The starting design was a 66-residue minibinder with two helices, modelled against an MPN domain-containing protein.

Target sequence: MRAFLLFLLKLSRRYLIKDTVKVTGAQDVMPLLVDIADKKQEHFVCISLNGAHEVIEKRIATIGLVDRSPVHPREVYADVISDRAAAVIFAHNHPSGDLKPSNSDLKIHEQLTEAGKILGLRILDHIIVTKKGYFSFQEAGLIG

Starting binder sequence: SIEGMSMAQLIALLIRIMFALERAKYRMERARRAGDRRAYYRARRQQRRLKPMLRRVRSRLIQMLQ

The predicted pose of the binder on its target:
């Protein structure tokens, strides 16, 4: 009985000690983005992180990011705030396969950056992903 | 409440919570692959509710072993 209980306690511990993703660069985020890399519609994703830069949660904020399907800062940041995040990473795919940020991508990034400053949340990166690879705003010097 | 539960009841509850957490993990994975935002958040909310319960049950069982 005691040995069985000790085994169950050891086994159950796994659900409380998460192998969390600690982010030091874009390459650490890529396993979380594999599921959107080849999607036919644009998926905009926010990744909430704690003060140690460990992933709390990944959420799909919008699907179908056409020129008139806006990404609203209040909707994106509502979930980030609910997660009690200290930092955030944004990501989205390009169904075209092109990694270059569009003018719309840059505009949305500016809006989210301004909202993040007001909310006291650090944006660590914005990653565009395709089947070919990724484009990192942080690596390109666009995070500021 | 868990304070009034026997060791046998707590073990049964522990096992049920573990199965529920596995089910939530499977549902989150499936929803993520399908791009089903609503199903993903529903399963995530269940996971977030279950983990504190798991902690409490484990703590009580550990206490009973002392």
């Amino acid at each position: 009985m005691r040995a069985f209980l000790l085994f169950l306690l050891k086994l159950s511990r796994r659900y409380l000690i998460k192998d969390t993703v600690k982010v030091t660069g874009a390459q650490d985020v890529m396993p979380l983005l594999v599921d959107i890399a080849d999607k036919k519609q644009e998926h905009f994703v926010c990744i909430s992180l704690n003060g140690a830069h460990e992933v709390i949660e990944k959420r799909i904020a919008t699907i179908g990011l056409v020129d008139r399907s806006p990404v609203h800062p209040r909707e994106v940041y509502a979930d980030v705030i609910s997660d009690r995040a200290a930092a955030v990473i944004f990501a989205h795919n390009h169904p075209s396969g092109d990694l270059k940020p569009s003018n719309s991508d840059l505009k949305i990034h500016e809006q989210l950056t301004e909202a993040g400053k007001i909310l006291g949340l650090r944006i660590l990166d914005h990653i565009i992903v395709t089947k070919k690879g990724y484009f990192s705003f942080q690596e390109a010097g666009l995070i500021g | 409440s868990i304070e009034g539960m026997s060791m046998a009841q707590l073990i049964a509850l522990l096992i049920r919570i573990m199965f529920a957490l596995e089910r939530a993990k499977y549902r989150m994975e499936r929803a993520r692959r399908a791009g089903d935002r609503r199903a993903y958040y529903r399963a995530r909310r269940q996971q977030r509710r279950l983990k504190p319960m798991l902690r409490r049950v484990r703590s009580r069982l550990i206490q009973m072993l002392q």

Every structure and binding effect described here was computed, and none was measured.

Both binder helices lay along the target's N-terminal helix. From the first, Met7, Ile11, Leu14 and Ile15 covered target Leu5 and Leu8, while Met18, Leu21 and Glu22 gathered around target Tyr15. From the second, Arg58 hydrogen-bonded to target Ser12 and the Leu9 backbone, flanked by hydrophobic contacts. Farther away, binder Arg44 and Arg48 formed salt bridges with target Glu57 and Asp83, respectively. Each mutant was made from the best design so far, called the parent.

## Mutant 1

With p.Glu22Asp + p.Arg44Val, predicted affinity was higher, and this mutant became the parent. Asp22 kept the hydrogen bond to target Tyr15. The pose shifted, and position 44 exchanged its salt bridge to target Glu57 for packing against Pro31 and Val34, a nonpolar patch suited to valine. Binder Arg32 also paired with target Asp28.

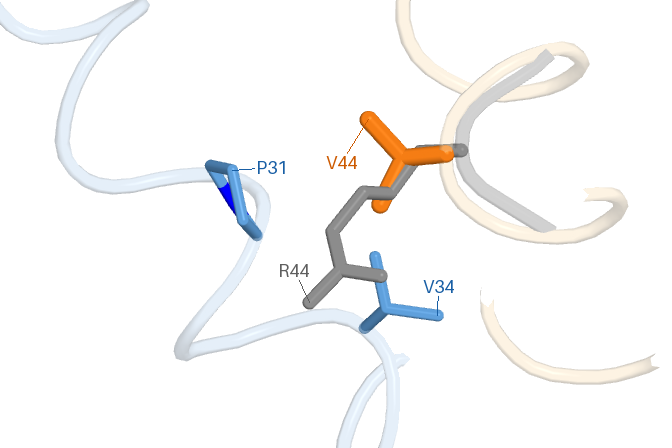
The p.Arg44Val site beside target Pro31 and Val34 (blue), with the old side chain (gray) overlaid on the new one (orange) in the new pose. Dashes in these pictures mark polar contacts in a single prediction; only those that persist from model to model count as bonds in the text.

## Mutant 2

The combination p.Arg37Phe + p.Arg38Gln + p.Tyr40Phe was expected to help and was carried forward. Phe37 lay against target Lys132, Gly133 and Tyr134, giving up arginine's salt bridge to target Glu139. Phe40 lost a hydrogen bond to the target Gln27 backbone but stayed on Met30 and Pro31, and Gln38 made no lasting contact. Nonpolar packing may have suited this region better.

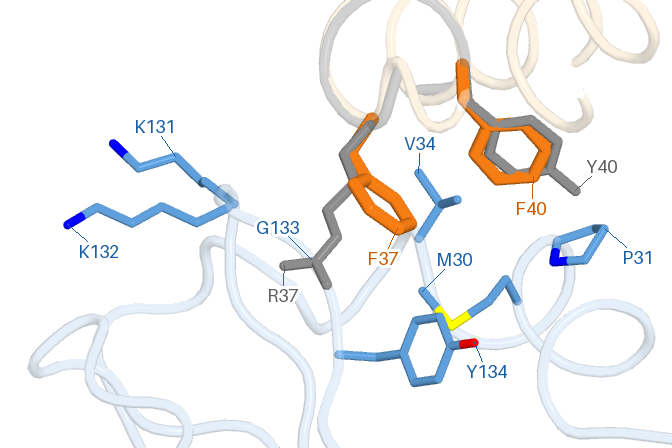
Overlay of p.Arg37Phe + p.Tyr40Phe near target Met30, Pro31 and Lys132 to Tyr134.

## Mutant 3

Predicted affinity was far lower for p.Met18Asp + p.Arg58Ser, and no reliable pose emerged. In the parent, Met18 rested on target Leu11, Ser12 and Tyr15, and Arg58 hydrogen-bonded to the same helix. Aspartate would probably be costly to bury there, and serine lacks arginine's reach.

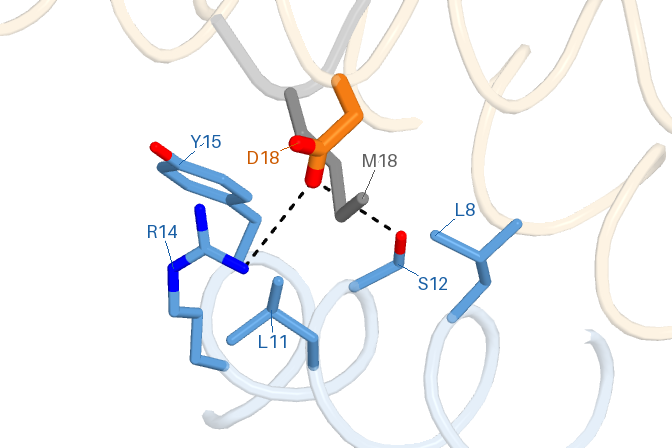
The p.Met18Asp site with target Leu11, Ser12 and Tyr15.

## Mutant 4

The mutant p.Phe37Arg + p.Val44Arg + p.Gln46Arg ranked much lower. The binder shifted: Arg37 left the target strand around Gly133, and Arg44 paired with target Asp79 instead of covering Val34. Position 46 remained out of contact. Charging two nonpolar contact points plausibly displaced this end of the binder.

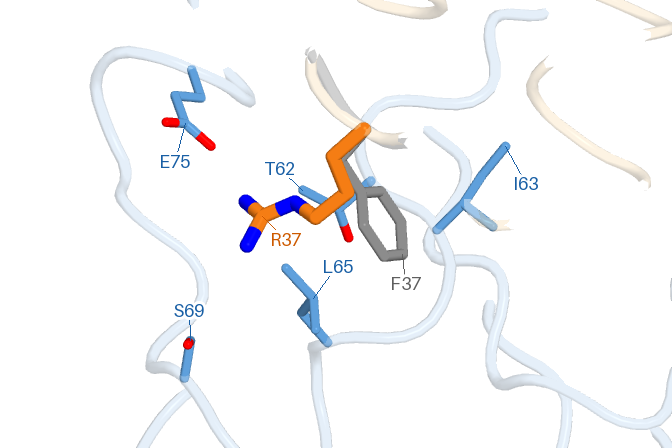
Overlay of p.Phe37Arg in the new pose, near target Thr62, Ile63, Ser69 and Glu75.

## Mutant 5

Together, p.Met18Glu + p.Phe37Glu + p.Arg58Glu were predicted to be severely damaging. The binder could not be placed with confidence. Carboxylates replaced side chains that had covered target Tyr15, Gly133 and Leu9, respectively, so both ends of the interface may have suffered.

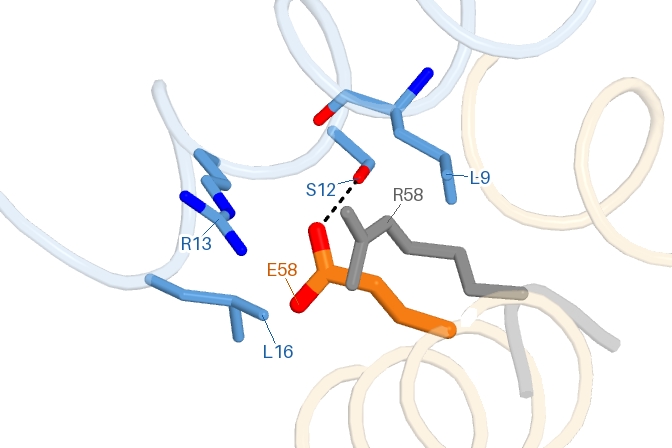
The p.Arg58Glu site with target Leu9, Ser12, Arg13 and Leu16.

## Mutant 6

The design carrying p.Phe37Leu + p.Phe40Leu + p.Val44Arg + p.Arg48Lys was expected to be a weaker binder. Leu37 reached target Met30 but lost Lys132 and Tyr134. Leu40 and Arg44 both met target Val34, and position 48 stayed peripheral. Lost aromatic surface or charge on a nonpolar patch could have been responsible.

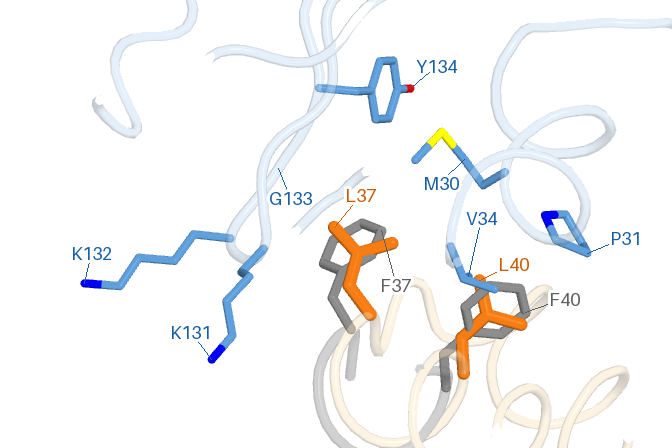
View of p.Phe37Leu + p.Phe40Leu around target Met30, Pro31, Val34 and Gly133.

## Mutant 7

The set p.Val44Phe + p.Arg48His + p.Lys51Asn + p.Arg58His ranked far lower, without a dependable pose. Histidine may have been too short to reproduce Arg58's hydrogen bonds, but the residues facing target Val34 and Leu16 had changed too.

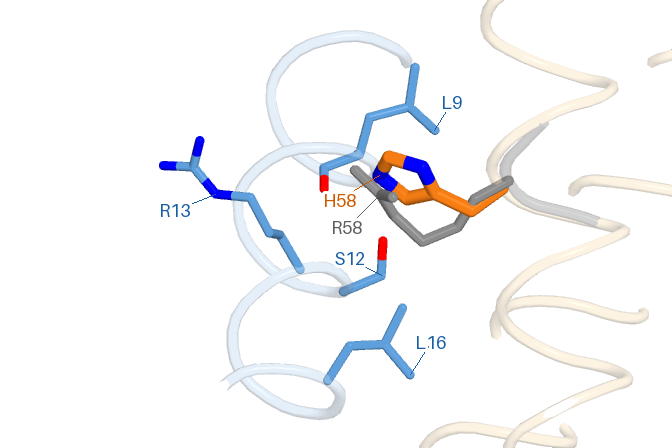
The p.Arg58His mutation laid onto the parent pose, by target Leu9, Ser12 and Arg13.

## Mutant 8

The pair p.Arg48His + p.Leu54Tyr was expected to hurt substantially. His48 remained marginal. Tyr54 kept leucine's contacts with target Tyr15 and Leu16 and added a hydrogen bond to the Ser12 backbone. However, binder Leu14 and Met18 both lost that serine, suggesting that the larger ring disturbed neighbouring packing.

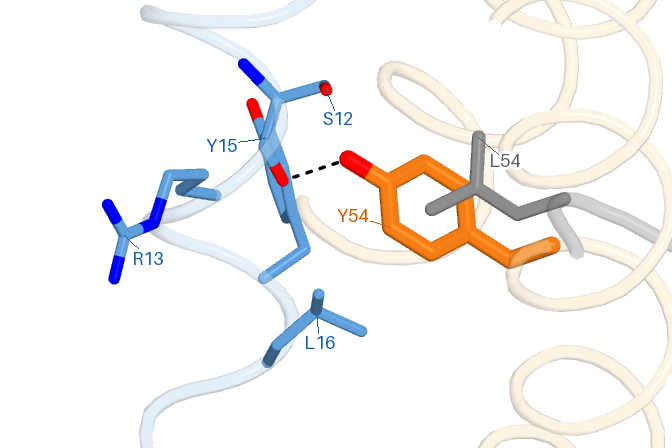
The p.Leu54Tyr site among target Ser12, Arg13, Tyr15 and Leu16.

## Mutant 9

For p.Asp22Ser + p.Arg58Glu, predicted affinity was lower. Ser22 still hydrogen-bonded to target Tyr15 but no longer packed against it. Glu58 kept a hydrogen bond to target Ser12 and gained a salt bridge with Arg13, which apparently did not offset the losses. Unlike arginine, a carboxylate cannot donate a hydrogen bond to the target Leu9 backbone.

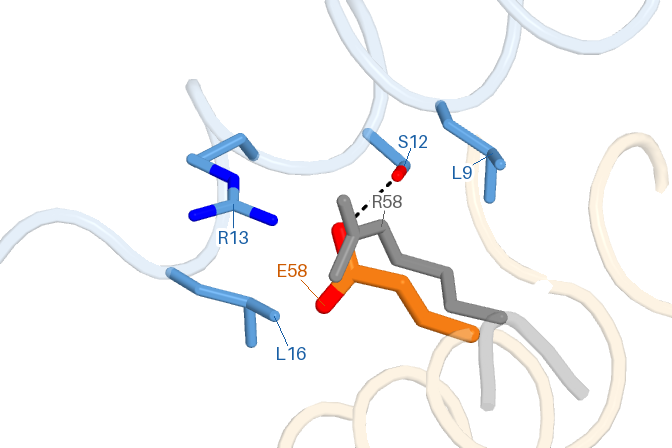
View of p.Arg58Glu facing target Leu9, Ser12 and Arg13.

## Mutant 10

With p.Ile11Trp + p.Arg58Thr, a much weaker binder was expected. Trp11 spread beyond target Leu5 onto Met1, Phe4 and Leu8. Thr58 retained only packing against target Leu9, and binder Met7 and Leu14 lost contacts. The added aromatic surface seemed a poor exchange for those contacts and arginine's hydrogen bonds.

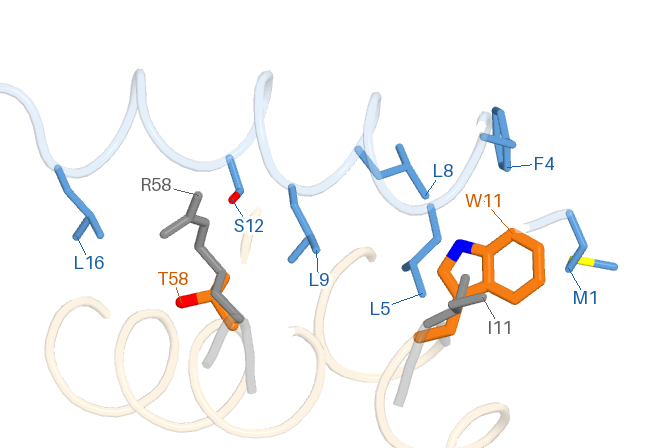
View of p.Ile11Trp + p.Arg58Thr along target Phe4, Leu5, Leu8 and Leu9.

## Mutant 11

The set p.Leu14Thr + p.Phe37Leu + p.Phe40Tyr + p.Tyr41Phe was predicted to be tolerated, ranking about level, so the parent stayed. Thr14 and Tyr40 held onto target Leu8 and Pro31, respectively. Leu37 lost target Tyr134 and Phe41 lost a hydrogen bond to the target Thr130 backbone, but both gained Met30, perhaps in compensation.

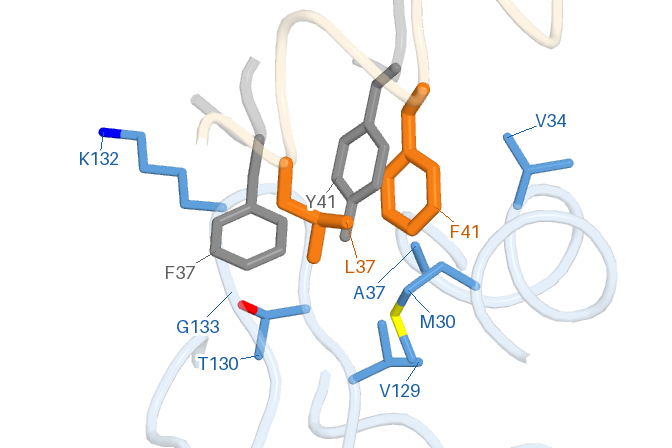
View of p.Tyr41Phe + p.Phe37Leu beside target Met30, Val34, Val129 and Gly133.

## Mutant 12

The mutant p.Ile2Val + p.Leu14Thr + p.Leu21Ile + p.Lys51Arg ranked higher and became the parent. Val2 lay off the interface, while Thr14 and Ile21 preserved contact with target Leu8 and Tyr15. Arg51 added a hydrogen bond to the target Tyr15 backbone, and binder Ile11 and Arg58 gained target Leu8 and Leu16, respectively. No single mutation could be credited.

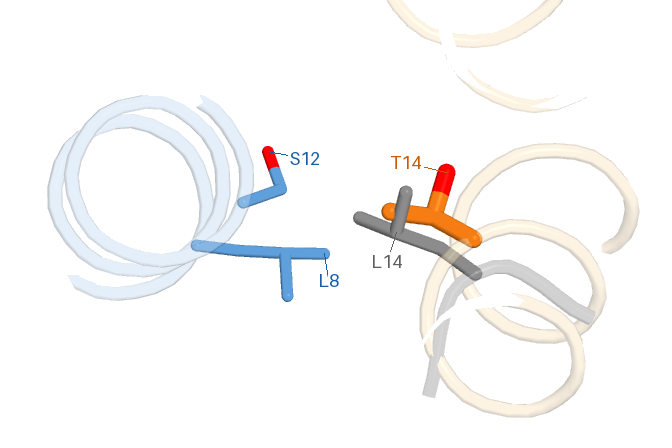
The p.Leu14Thr site with target Leu8 and Ser12.

## Mutant 13

Predicted affinity was much lower after p.Asp22Glu + p.Phe37Leu + p.Phe40Tyr + p.Arg51Lys. Glu22 and Tyr40 kept their predecessors' partners, but Leu37 retained only target Gly133, and Lys51 lost the hydrogen bond to target Tyr15. These modest changes did not fully explain so large a drop.

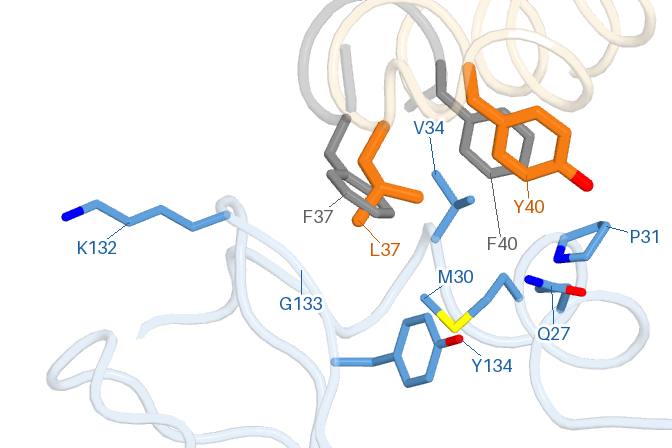
View of p.Phe37Leu + p.Phe40Tyr near target Met30, Pro31 and Gly133.

## Mutant 14

The combination p.Arg27Ala + p.Arg32Lys + p.Tyr41Lys + p.Arg48Asp was predicted to be advantageous and was retained. Lys41 gave up some of tyrosine's packing but still touched target Val34 and formed a salt bridge with Asp38, a plausible fit for a long, charge-tipped chain. Binder Lys32 settled against target Gln27. Ala27 and Asp48 had no stable partners, the latter losing a hydrogen bond to target Pro31.

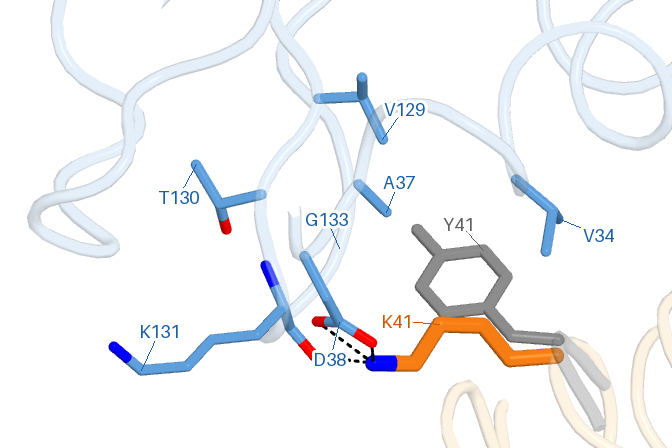
The p.Tyr41Lys site with target Val34, Asp38 and Lys131.

## Mutant 15

The pair p.Met18His + p.Arg45Ala ranked far lower. His18 kept methionine's partners and added a hydrogen bond to target Ser12, but the pose moved. Ala45 lost both the salt bridge to target Asp38 and the hydrogen bond to the Val34 backbone. Either that loss or greater polarity at position 18 could have contributed.

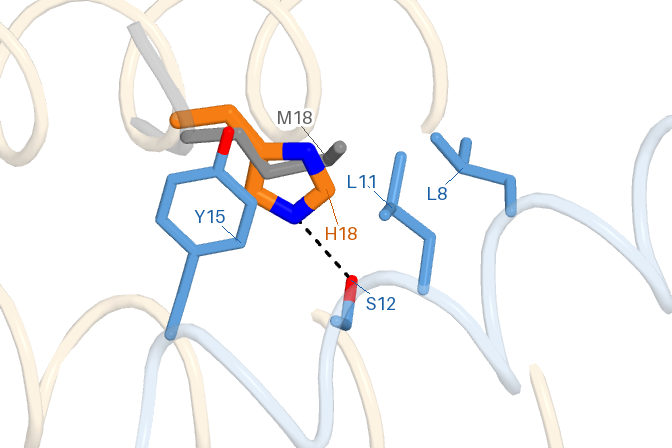
Overlay of p.Met18His in the new pose, with target Leu11, Ser12 and Tyr15.

## Mutant 16

Together, p.Met28Tyr + p.Arg55Lys were expected to hurt. Tyr28 made fuller contact with target Pro31, whereas Lys55 only grazed target Leu16, where arginine had packed. Binder Asp48 gained a salt bridge to target Lys18, so the contacts offered no clear explanation.

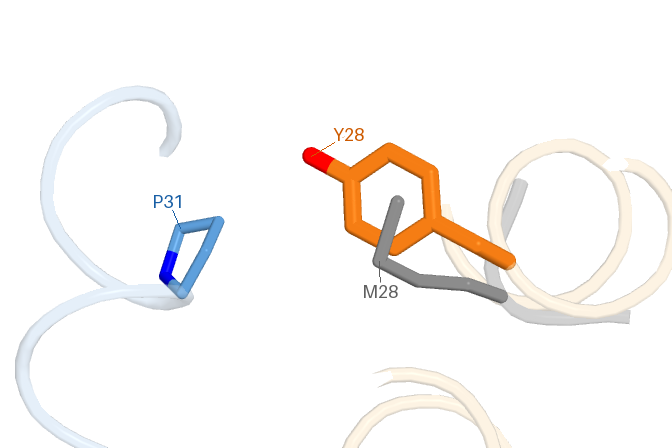
The p.Met28Tyr site next to target Pro31.

## Mutant 17

With p.Val44Tyr + p.Pro52Ala, the design was expected to be a stronger binder and became the parent. Tyr44 covered target Pro31 and Val34, as valine had, and binder Phe37 traded target Lys131 and Lys132 for Leu33 and Ala37. Position 52 stayed off the interface, but replacing proline may have steadied the second helix. The broader ring at position 44 could equally have helped.

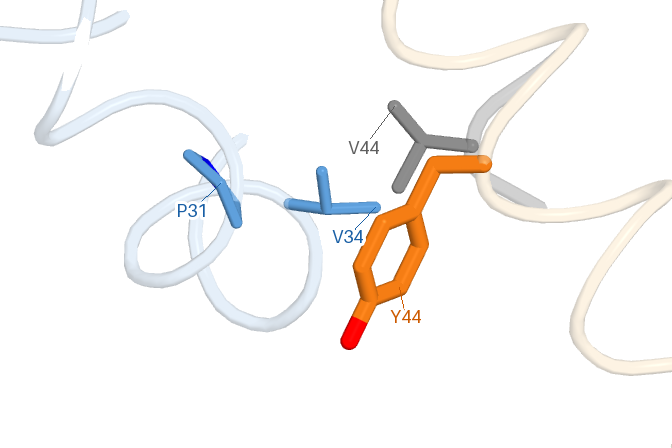
The p.Val44Tyr site over target Pro31 and Val34.

## Mutant 18

The pair p.Leu54Arg + p.Leu65Val was predicted to be highly damaging and left the pose uncertain. Leu54 had rested on target Leu16, and Leu65 on target Arg2 and Leu5. Adding charge at one site while shortening the other probably undermined this packing.

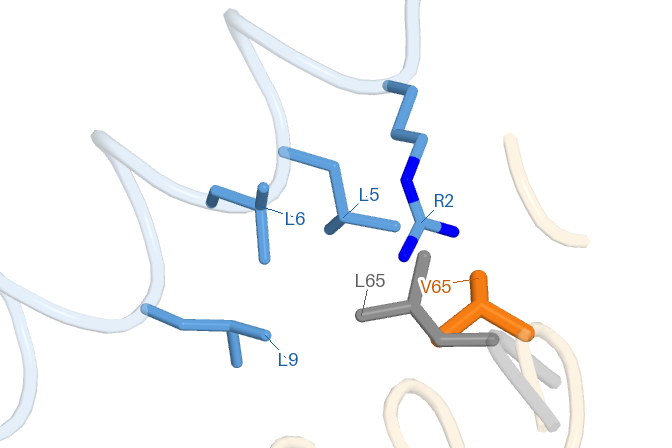
The p.Leu65Val mutation laid onto the parent pose, near target Arg2 and Leu5.

## Mutant 19

Predicted affinity was essentially unchanged by p.Ile21Leu + p.Arg51Lys, and the parent was kept. Leu21 still met target Tyr15. Lys51 stayed against target Leu16 without arginine's hydrogen bonds to the Tyr15 and Ile17 backbone, suggesting that those bonds were dispensable in this background.

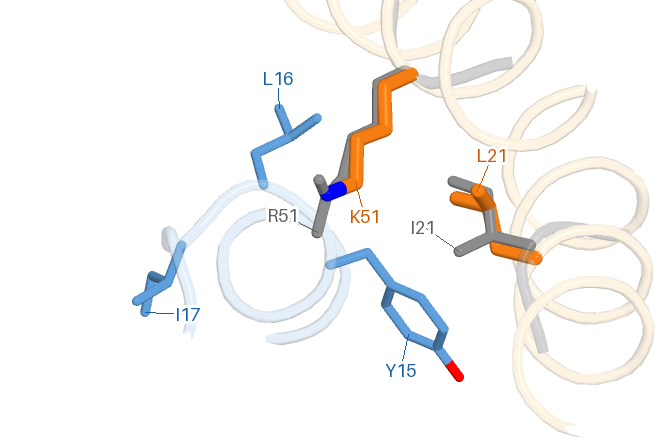
View of p.Arg51Lys + p.Ile21Leu around target Tyr15, Leu16 and Ile17.

## The final design

Mutant 17 was the best overall, incorporating the changes from mutants 1, 2, 12 and 14, with Tyr44 superseding Val44. It ranked far higher than the starting design, and its interface was confidently predicted.

Final binder sequence: SVEGMSMAQLIALTIRIMFAIDRAKYAMERAKRAGDFQAFKRAYRQQDRLRAMLRRVRSRLIQMLQ

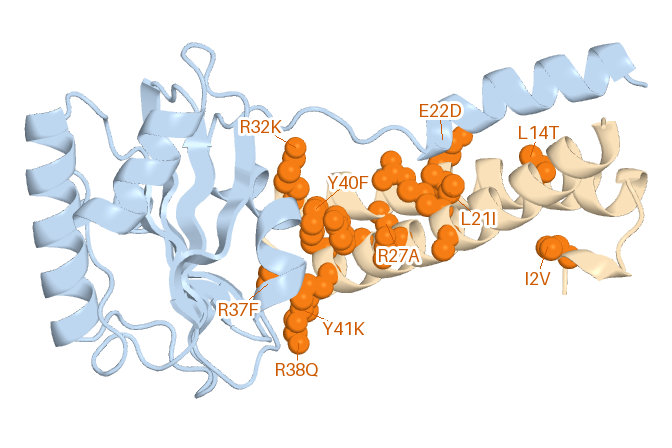
The final complex, with the target pale blue, the binder pale orange and side chains differing from the start as orange spheres.

## What the predictions favored

Along the target's N-terminal helix, the predictions favored nonpolar side chains at binder positions 11, 18, 54 and 65, aspartate at 22 beside target Tyr15, and arginine at 58 to combine packing with hydrogen bonding. Every mutant replacing Met18, Leu54 or Arg58 ranked lower, although none changed these alone. Binder positions 14, 21 and 51 appeared more permissive.

At the patch around target Met30, Pro31 and Val34, the favored binder had aromatic rings at 37, 40 and 44, with Lys41 and Arg45 reaching target Asp38. The predictions argued against charge at binder positions 18, 37, 44 and 54, and against gaining an isolated hydrogen bond or salt bridge at the expense of surrounding packing.